# Reading a Nanobody's Grip on an ACT Domain

The target is an ACT domain-containing protein from Actinomycetota. ACT domains are small folds that often sense small molecules such as amino acids. The binder is a nanobody, a single antibody domain that makes contact mainly through three loops, CDR1 to CDR3.

Target sequence: MLVLSGGNVDLLLLDQVLRHGLEAAGRYEAFAVRVPDVPGQLNRVTSAIAATGANVVAVDHGRQGIGLPFGYTEIRFEVETKSAEHYRELCDRLTNEGFDVID

Starting binder: EVQLVESGGGLVQAGGSLRLSCAASGFTFGIHLGYWYRQAPGKEREWVAAIDSDGITYYADSVKGRFTISRDNSKNTVYLQMNSLKPEDTAVYYCNVLGMTDSGSLLSYWGQGTQVTVSS

Here is the predicted structure of the unmutated complex.
Amino acid sequence: MLVLSGGNVDLLLLDQVLRHGLEAAGRYEAFAVRVPDVPGQLNRVTSAIAATGANVVAVDHGRQGIGLPFGYTEIRFEVETKSAEHYRELCDRLTNEGFDVID
Amino acid sequence: EVQLVESGGGLVQAGGSLRLSCAASGFTFGIHLGYWYRQAPGKEREWVAAIDSDGITYYADSVKGRFTISRDNSKNTVYLQMNSLKPEDTAVYYCNVLGMTDSGSLLSYWGQGTQVTVSS
């Protein structure tokens, strides 16, 4: 039985430990995409991810204002894939559709 | 509080059909993206199907032509119609949805799973 004590481990630290383990296996990746700040861009990216069979785990806003062209926003994605090869296919798909993928 | 309730699993003979439902509650803005995954005993969880916010659908090769994912936004529900079932489809089926939190972020939520058993 695994017992986790909240008094000794910050929830944010525990999350980082789990994410590092998944990334090492090539199953869990984080990246960002720069898109025009107009309606529909989130749908375009999430649909492209879904088409490869990758699981979108979270979507949040990325770093704002740092190096972004005027009229652009950065969206941060966390995905679960089958393997490093699957993640490569996902990134290639996004790039081929014209997205600016920041790994 | 976000809750996902899966239903519709069961025992069926090969060639039969089942319809799975995943009812979501607690989302302010509804379901953005819906997925079905499955995990057979001793195997890794695998993706089965996805449906986006515009209703466009995506399928794993192993289920194309046999399974249909759909959604009813008025009920915040995602469905999986499974036809021409094979013993290889035996698995626990999991609903996964991407929904908006109070902070405006999108997060992934998982159901507890429903067992589908296809007898030969």

Numbering is sequential along each chain. Structures and binding effects here all come from a structure prediction model: they are reasonable guesses, not measurements.

The site on the target has two faces. One is a helix, with Leu42, Asn43, Thr46, Ser47, Ala50 and Ala51. The other is a strand running from Asn55 to His61, joined to the helix by a loop at Gly53 and Ala54. In the starting model, the binder's CDR1 and CDR2 lie mostly over the helix, while its CDR3 runs beside the strand and pairs with it backbone to backbone.

Each mutant below is compared with the running best. Try to answer each question before reading on.

## CDR1 and CDR2 over the helix

Would you expect Y35F, Y58W and S105D together to loosen the starting binder's hold on the target?

Prediction: Yes, it loosens greatly, and the starting design stays the running best. There, Tyr35's side chain hydrogen-bonds to the target backbone at Ala54 and Val56, Tyr58 packs against Ala50 and Ala51, and Ser105 hydrogen-bonds to Asp60. The mutant gets no reliable placement, so new contacts can't be read. One likely problem is Asp105, which would bring a negative charge near the target's own Asp60.

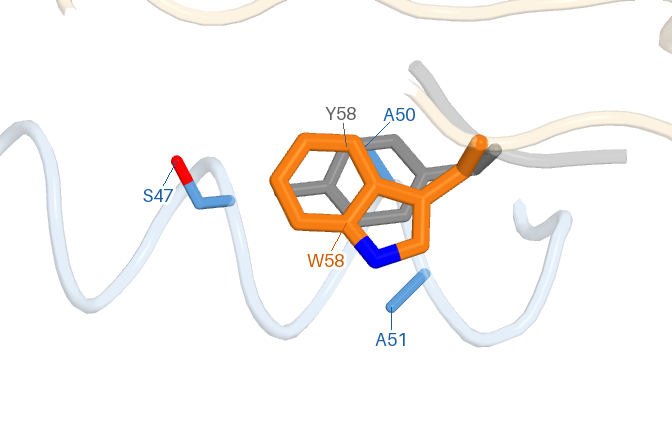
Close-up of Y58W, with the old side chain gray, the new one orange, and target residues Ser47, Ala50 and Ala51 blue. Throughout, dashed lines are the polar contacts of just the one model drawn; some don't hold up in repeat predictions, and the text doesn't count them.

Would L33Q, D52N and Y58W strengthen how the binder grips the target?

Prediction: No, they weaken the grip by a wide margin, and the running best is unchanged. In it, Leu33 lightly touches Thr46, Ala50 and Val56, Asp52 hydrogen-bonds to Ser47, and Tyr58 covers the two alanines. The model again fails to settle on a pose. Gln33 may be part of the trouble, since it sets a polar side chain beside the nonpolar Ala50 and Val56.

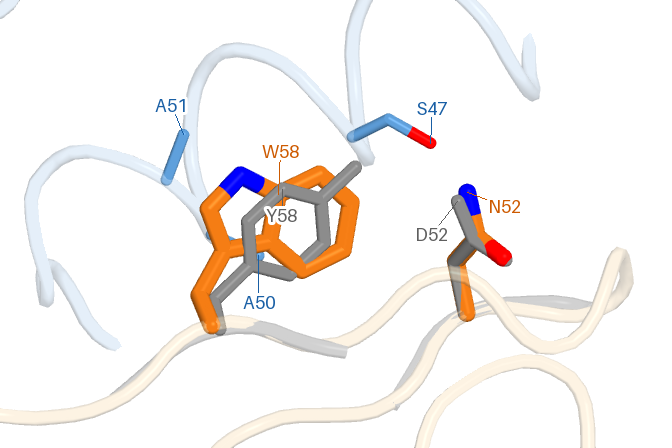
Close-up of Y58W and D52N, the mutant laid onto the earlier design's pose, with target residues Ser47, Ala50 and Ala51.

What happens to affinity for the target when S53A, Y58L and S105I are introduced into the binder?

Prediction: Affinity rises, and all three swaps carry forward in a new running best. Ala53 gives up Ser53's hydrogen bond to Asn43. Leu58 packs on Asn43 instead of the alanines, and Ile105 packs on Asp60 where Ser105 hydrogen-bonded. The pose also shifts: Leu33 now packs on Leu42 and Asn43, and Tyr35 trades its bond to Ala54's backbone for one to Thr46, while His32 loses its contacts with Thr46. The extra nonpolar contact between Leu33 and Leu42 may help, but the swaps can't be separated.

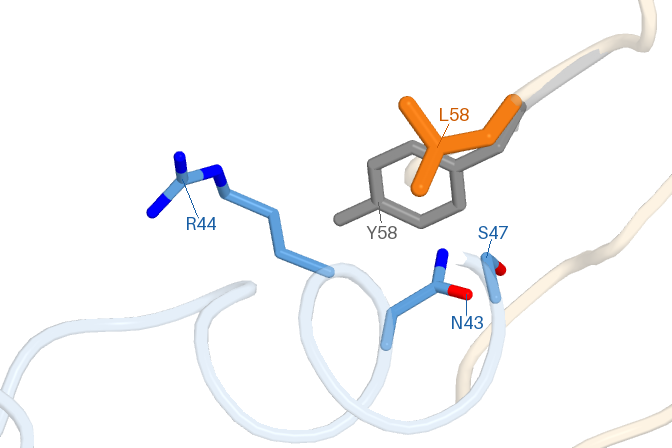
Close-up of Y58L, the old binder laid onto the new pose, with target residues Asn43, Arg44 and Ser47.

Is the H32N, D54G and L58D variant a weaker or stronger partner for the target?

Prediction: Weaker, it appears, so the running best stands. Asn32 grazes Leu42 just as His32 does, and Gly54 loses a faint touch on Pro39. The clearer change is at 58, where Leu58 packs on Asn43 but Asp58 only skims Asn43 and Ser47. Asp is smaller and charged, so it probably offers less surface for packing.

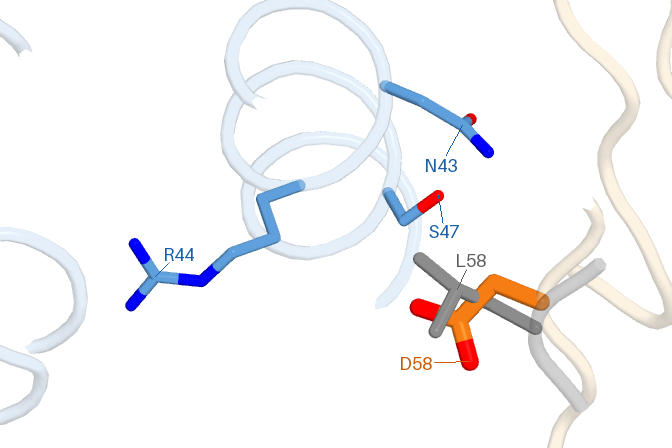
Close-up of L58D, with target residues Asn43, Arg44 and Ser47.

## CDR3 beside the strand

Would you expect T57R, L106V and L107I to loosen this binder's hold on the target?

Prediction: Yes, it loosens a great deal, and none of the swaps is kept. In the running best, Leu106 packs on Val59 and pairs with it through the backbone, Leu107 lightly touches Leu12, Val57 and Ala58, and Thr57 grazes Asn43. The mutant has no dependable pose. Both CDR3 swaps keep a nonpolar side chain, so the old contacts don't explain so large a predicted loss.

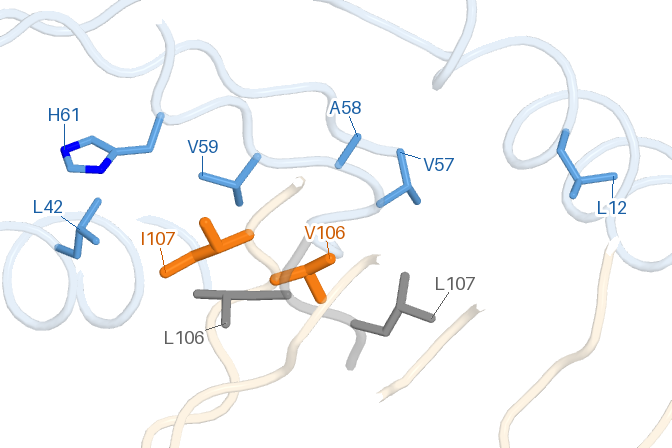
Close-up of L106V and L107I, with target residues Leu12, Leu42, Val57, Ala58, Val59 and His61.

Would I56L, L58Q and L98F strengthen how the binder grips the target?

Prediction: No, the grip weakens sharply, and the running best remains. There, Ile56 packs on Pro39 and its backbone hydrogen-bonds to Asn43, Leu58 packs on Asn43, and Leu98 makes light contact with Thr46, Val56 and Val59. The mutant's placement is too uncertain to show what replaces them, and nothing here singles out one swap.

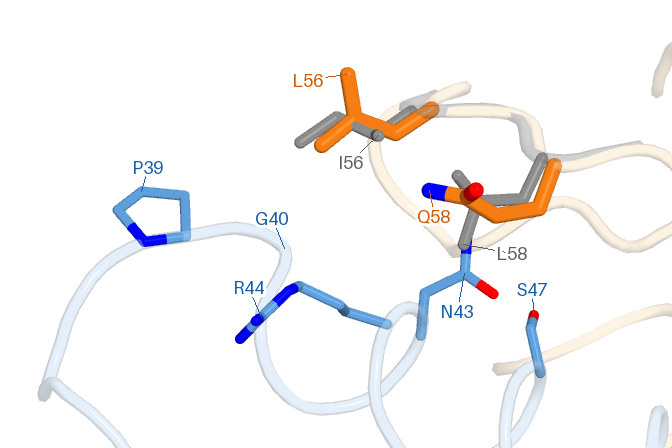
Close-up of I56L and L58Q, with target residues Pro39, Gly40, Asn43, Arg44 and Ser47.

What happens to affinity for the target when L58Y, L106Y and L107R go into the binder?

Prediction: Affinity rises strongly, and this mutant becomes the running best. Tyr58 returns to Ala50 and Ala51. Tyr106 packs on Leu42 as well as Val59 and keeps the backbone pairing, while Arg107 packs on Ala58. As the pose shifts, His32 packs on Leu42 and Asn43 and hydrogen-bonds to Thr46; in exchange, Leu33 loses its packing on Leu42 and Asn43, and Tyr35 its bond to Thr46. The broad tyrosine rings plausibly cover more nonpolar surface, though the three swaps share the credit.

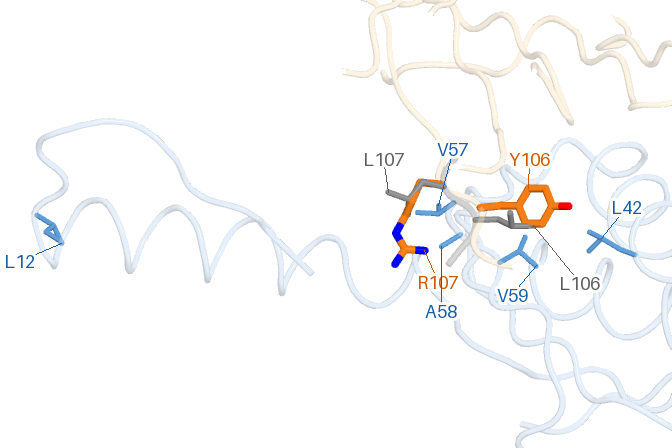
Close-up of L106Y and L107R, with target residues Leu12, Leu42, Val57, Ala58 and Val59.

Is the L98Y, G104K and Y106D variant a weaker or stronger partner for the target?

Prediction: Weaker, it appears, and by a lot; the running best holds. It has Leu98 packed on Val56, Gly104 paired with His61 through the backbone, and Tyr106 lying against Leu42 and Val59. No trustworthy pose emerges for the mutant. Asp106 is a likely contributor, as it would place a charge against two nonpolar residues.

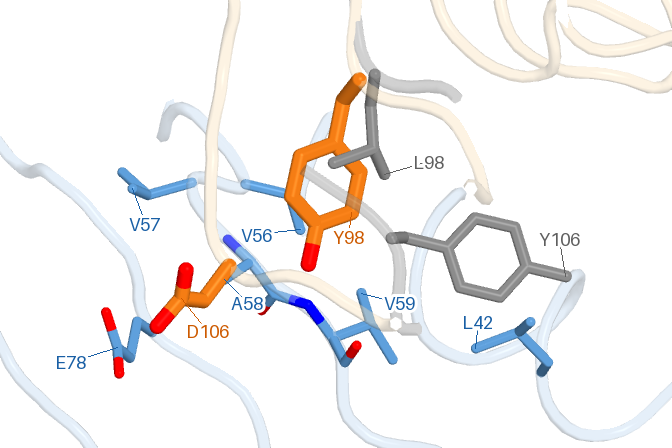
Close-up of L98Y and Y106D, the mutant laid onto the earlier design's pose, with target residues Leu42, Val56, Val57, Ala58, Val59 and Glu78.

## Where the loops meet the helix and strand

Would you expect Y35W, A53I and L98W to loosen this binder's hold on the target?

Prediction: Yes, it loosens markedly, and the swaps are dropped. In the running best, Tyr35's side chain hydrogen-bonds to the backbone of Ala54 and Val56 and packs on Ala54 and Asn55. Leu98 packs on Val56, and Ala53 just reaches Asn43. The mutant can't be placed with confidence. All three new side chains are larger, so crowding is a reasonable guess.

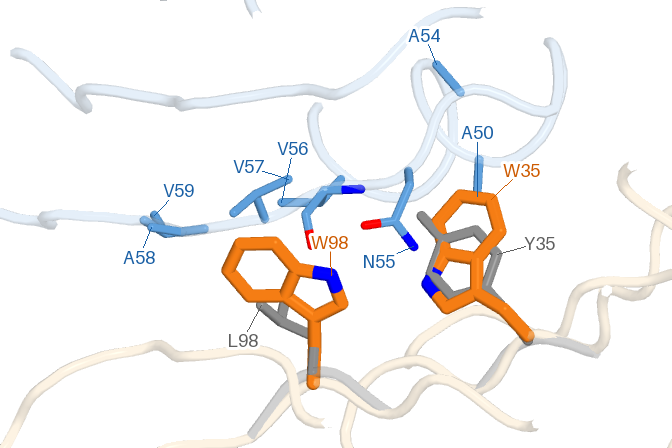
Close-up of L98W and Y35W, the mutant laid onto the earlier design's pose, with target residues Ala50, Ala54, Asn55, Val56, Val57, Ala58 and Val59.

Would A53H, D54E and Y58I strengthen how the binder grips the target?

Prediction: No, they weaken it severely, and the running best stays. His53 touches Asn43 as faintly as Ala53 does, and Glu54 loses Asp54's slight contact there. Ile58 packs on Ser47 and Ala51, no longer on Ala50. In the shifted pose, Tyr35 loses its bond to Val56's backbone, Leu33 its packing on Ala50, and Asp52 its packing on Ser47. Leu98 gains packing on Val59, and Ser108 a bond to Val56's backbone. Losing Tyr58's aromatic ring may matter here.

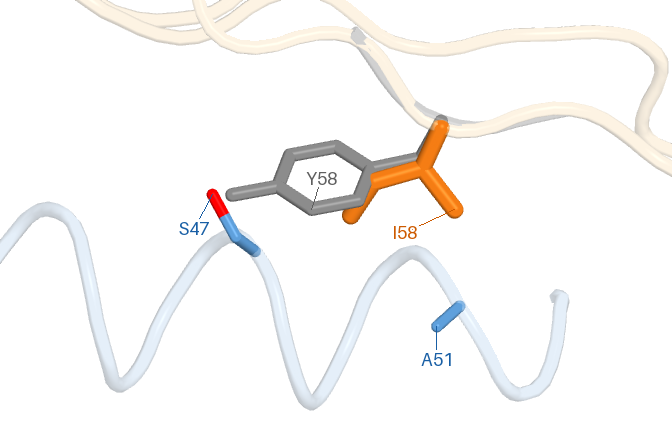
Close-up of Y58I, the old binder laid onto the new pose, with target residues Ser47 and Ala51.

What happens to affinity for the target when D52I alone is introduced into the binder?

Prediction: Affinity falls steeply, so Asp52 is retained in the running best. Asp52 hydrogen-bonds to Ser47 and packs on it. With Ile52 the model finds no convincing pose. Ile's nonpolar side chain can't make that hydrogen bond, which probably accounts for some of the loss. As the only swap, it can be held responsible for the predicted drop.

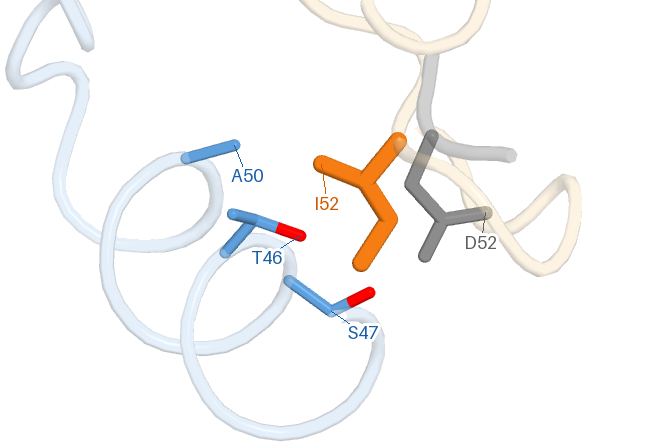
Close-up of D52I, the mutant laid onto the earlier design's pose, with target residues Thr46, Ser47 and Ala50.

## The far end of CDR3, and back to the center

Is the T101I variant a weaker or stronger partner for the target?

Prediction: Stronger, it appears, and T101I joins the running best. Yet neither Thr101 nor Ile101 makes a steady contact with the target, and the one listed change elsewhere is a loss, the salt bridge between the binder's Glu44 and the target's Arg27. The contacts leave this gain unexplained.

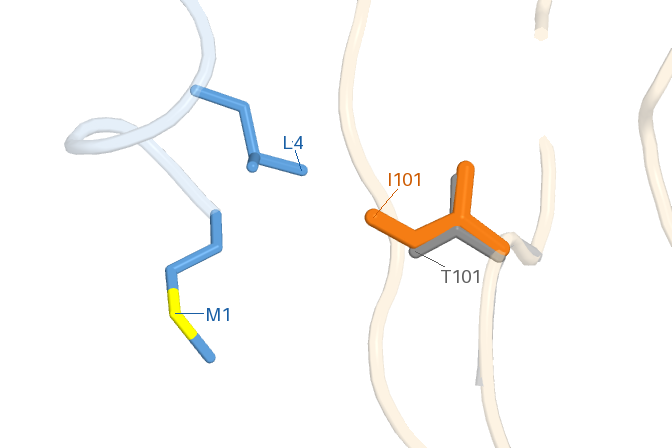
Close-up of T101I, with target residues Met1 and Leu4.

Would you expect Y58T, L98I and G104P to loosen this binder's hold on the target?

Prediction: Yes, it loosens heavily, and the running best is untouched. It relies on Tyr58 against Ala50 and Ala51, Leu98 against Val56, and Gly104's backbone pairing with His61. The mutant yields no firm pose. Thr58 is smaller and has no ring, so it would likely cover the alanines less well.

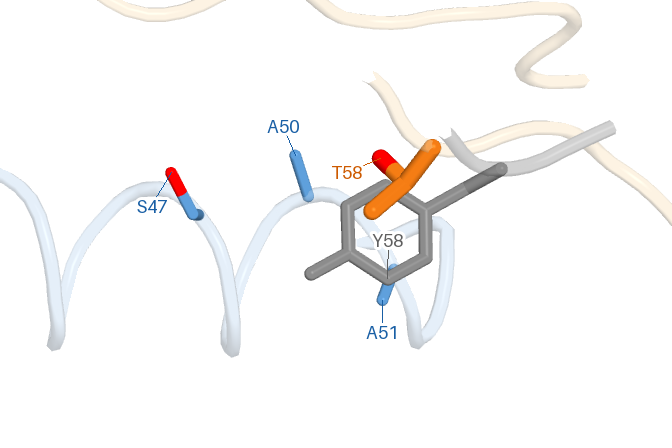
Close-up of Y58T, with target residues Ser47, Ala50 and Ala51.

Would Y35A, N96R and R107Y strengthen how the binder grips the target?

Prediction: No, the grip becomes far weaker, and the running best stands. There, Tyr35 holds the backbone of Ala54 and Val56, Asn96 hydrogen-bonds to Asn55, and Arg107 packs on Ala58 while its side chain bonds to Val59's backbone. The mutant's pose is unresolved. Ala35 has neither ring nor hydroxyl, so it can't replace what Tyr35 does.

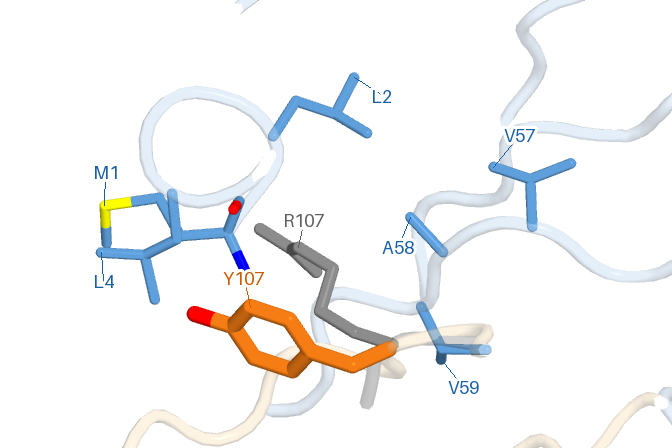
Close-up of R107Y, the mutant laid onto the earlier design's pose, with target residues Met1, Leu2, Leu4, Val57, Ala58 and Val59.

What happens to affinity for the target when Y35F, Y58H and I101R are introduced?

Prediction: Affinity falls, clearly but not drastically, and the running best is kept. Phe35 still packs on Asn55 but loses Tyr35's bonds to the backbone of Ala54 and Val56, as expected without a hydroxyl. His58 packs only on Ala51, and Arg101 has no steady contact. Ser108 loses its side-chain bond to Val57's backbone, while the Glu44 to Arg27 salt bridge returns.

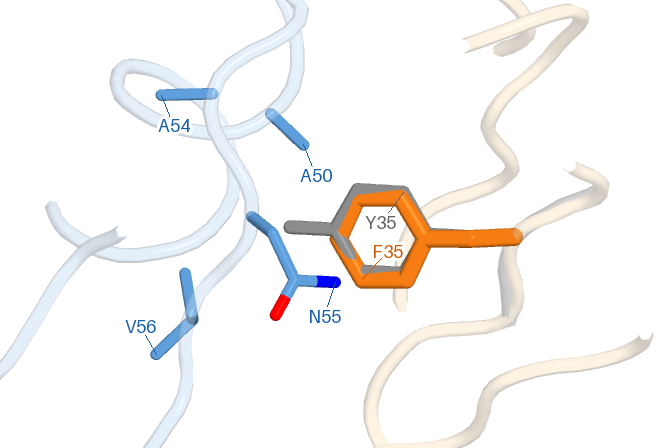
Close-up of Y35F, with target residues Ala50, Ala54, Asn55 and Val56.

Is the Y58F, G104Y and I105S variant a weaker or stronger partner for the target?

Prediction: Apparently neither, so the running best isn't replaced. Phe58 packs on Ala50 and Ala51 just as Tyr58 does, and Tyr104 keeps the backbone pairing with His61. Ser105 hydrogen-bonds to Asp60, where Ile105 only grazes Val59 and Asp60. Tyr35 also packs on Ala50, and the Glu44 to Arg27 salt bridge reappears. Keeping an aromatic ring at 58 probably helps preserve the hold.

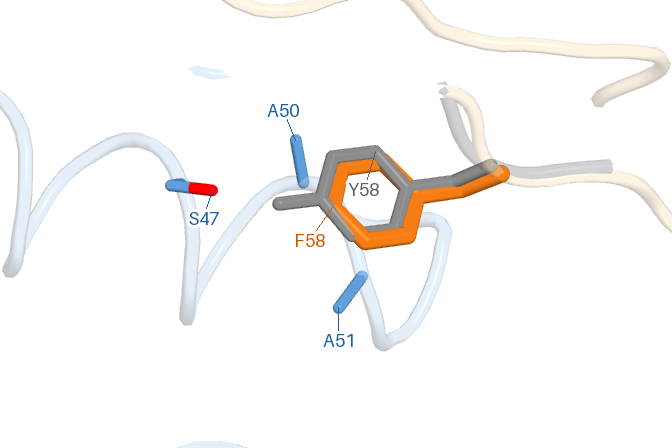
Close-up of Y58F, with target residues Ser47, Ala50 and Ala51.

## The whole interface

The overall best is the T101I mutant. It differs from the start by S53A, T101I, S105I, L106Y and L107R, and is predicted to bind far better.

Final binder: EVQLVESGGGLVQAGGSLRLSCAASGFTFGIHLGYWYRQAPGKEREWVAAIDADGITYYADSVKGRFTISRDNSKNTVYLQMNSLKPEDTAVYYCNVLGMIDSGIYRSYWGQGTQVTVSS

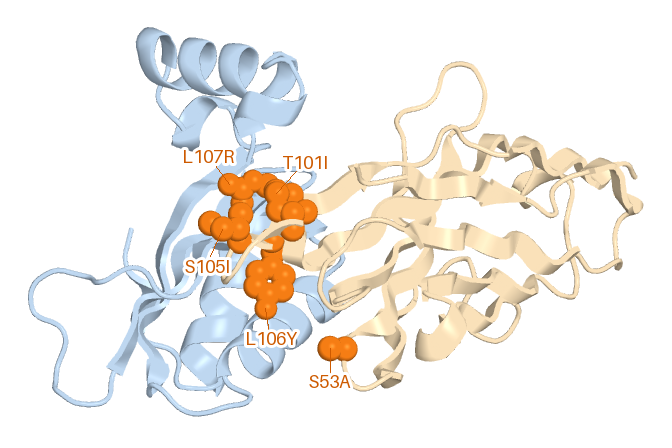
The whole final complex, target pale blue and binder pale orange, with the side chains that differ from the start as orange spheres.

## What this target wants from a binder

The predictions favor a binder that covers the helix with CDR1 and CDR2 and lines CDR3 along the strand. The firmest lesson is at position 52: keep Asp to hold Ser47, because D52I fails on its own.

Position 58 favors an aromatic ring over Ala50 and Ala51. Tyr serves well and Phe seems to hold, while Trp, Asp, Gln, Ile, Thr and His all appear in weaker combinations. Leu appears in one improved mutant, but the later return to Tyr comes with a larger predicted gain. At 35, Tyr looks worth keeping for its hydroxyl and its packing; Phe, Trp and Ala each come with losses, always alongside other swaps.

In CDR3, Leu98 suits Val56, and no combination that replaces it does well. Tyr106 and Arg107 arrive together in the largest single step, so they are best kept as a pair: a broad ring on Leu42 and Val59, and a long side chain that reaches Ala58 and Val59's backbone. Position 105 accepts Ser or Ile, but Asp beside the target's Asp60 looks risky. Ile101 is favored for reasons the contacts don't show.

Above all, avoid putting charge against the nonpolar patch of Leu42 and Val59, or giving up the hydrogen bond to Ser47.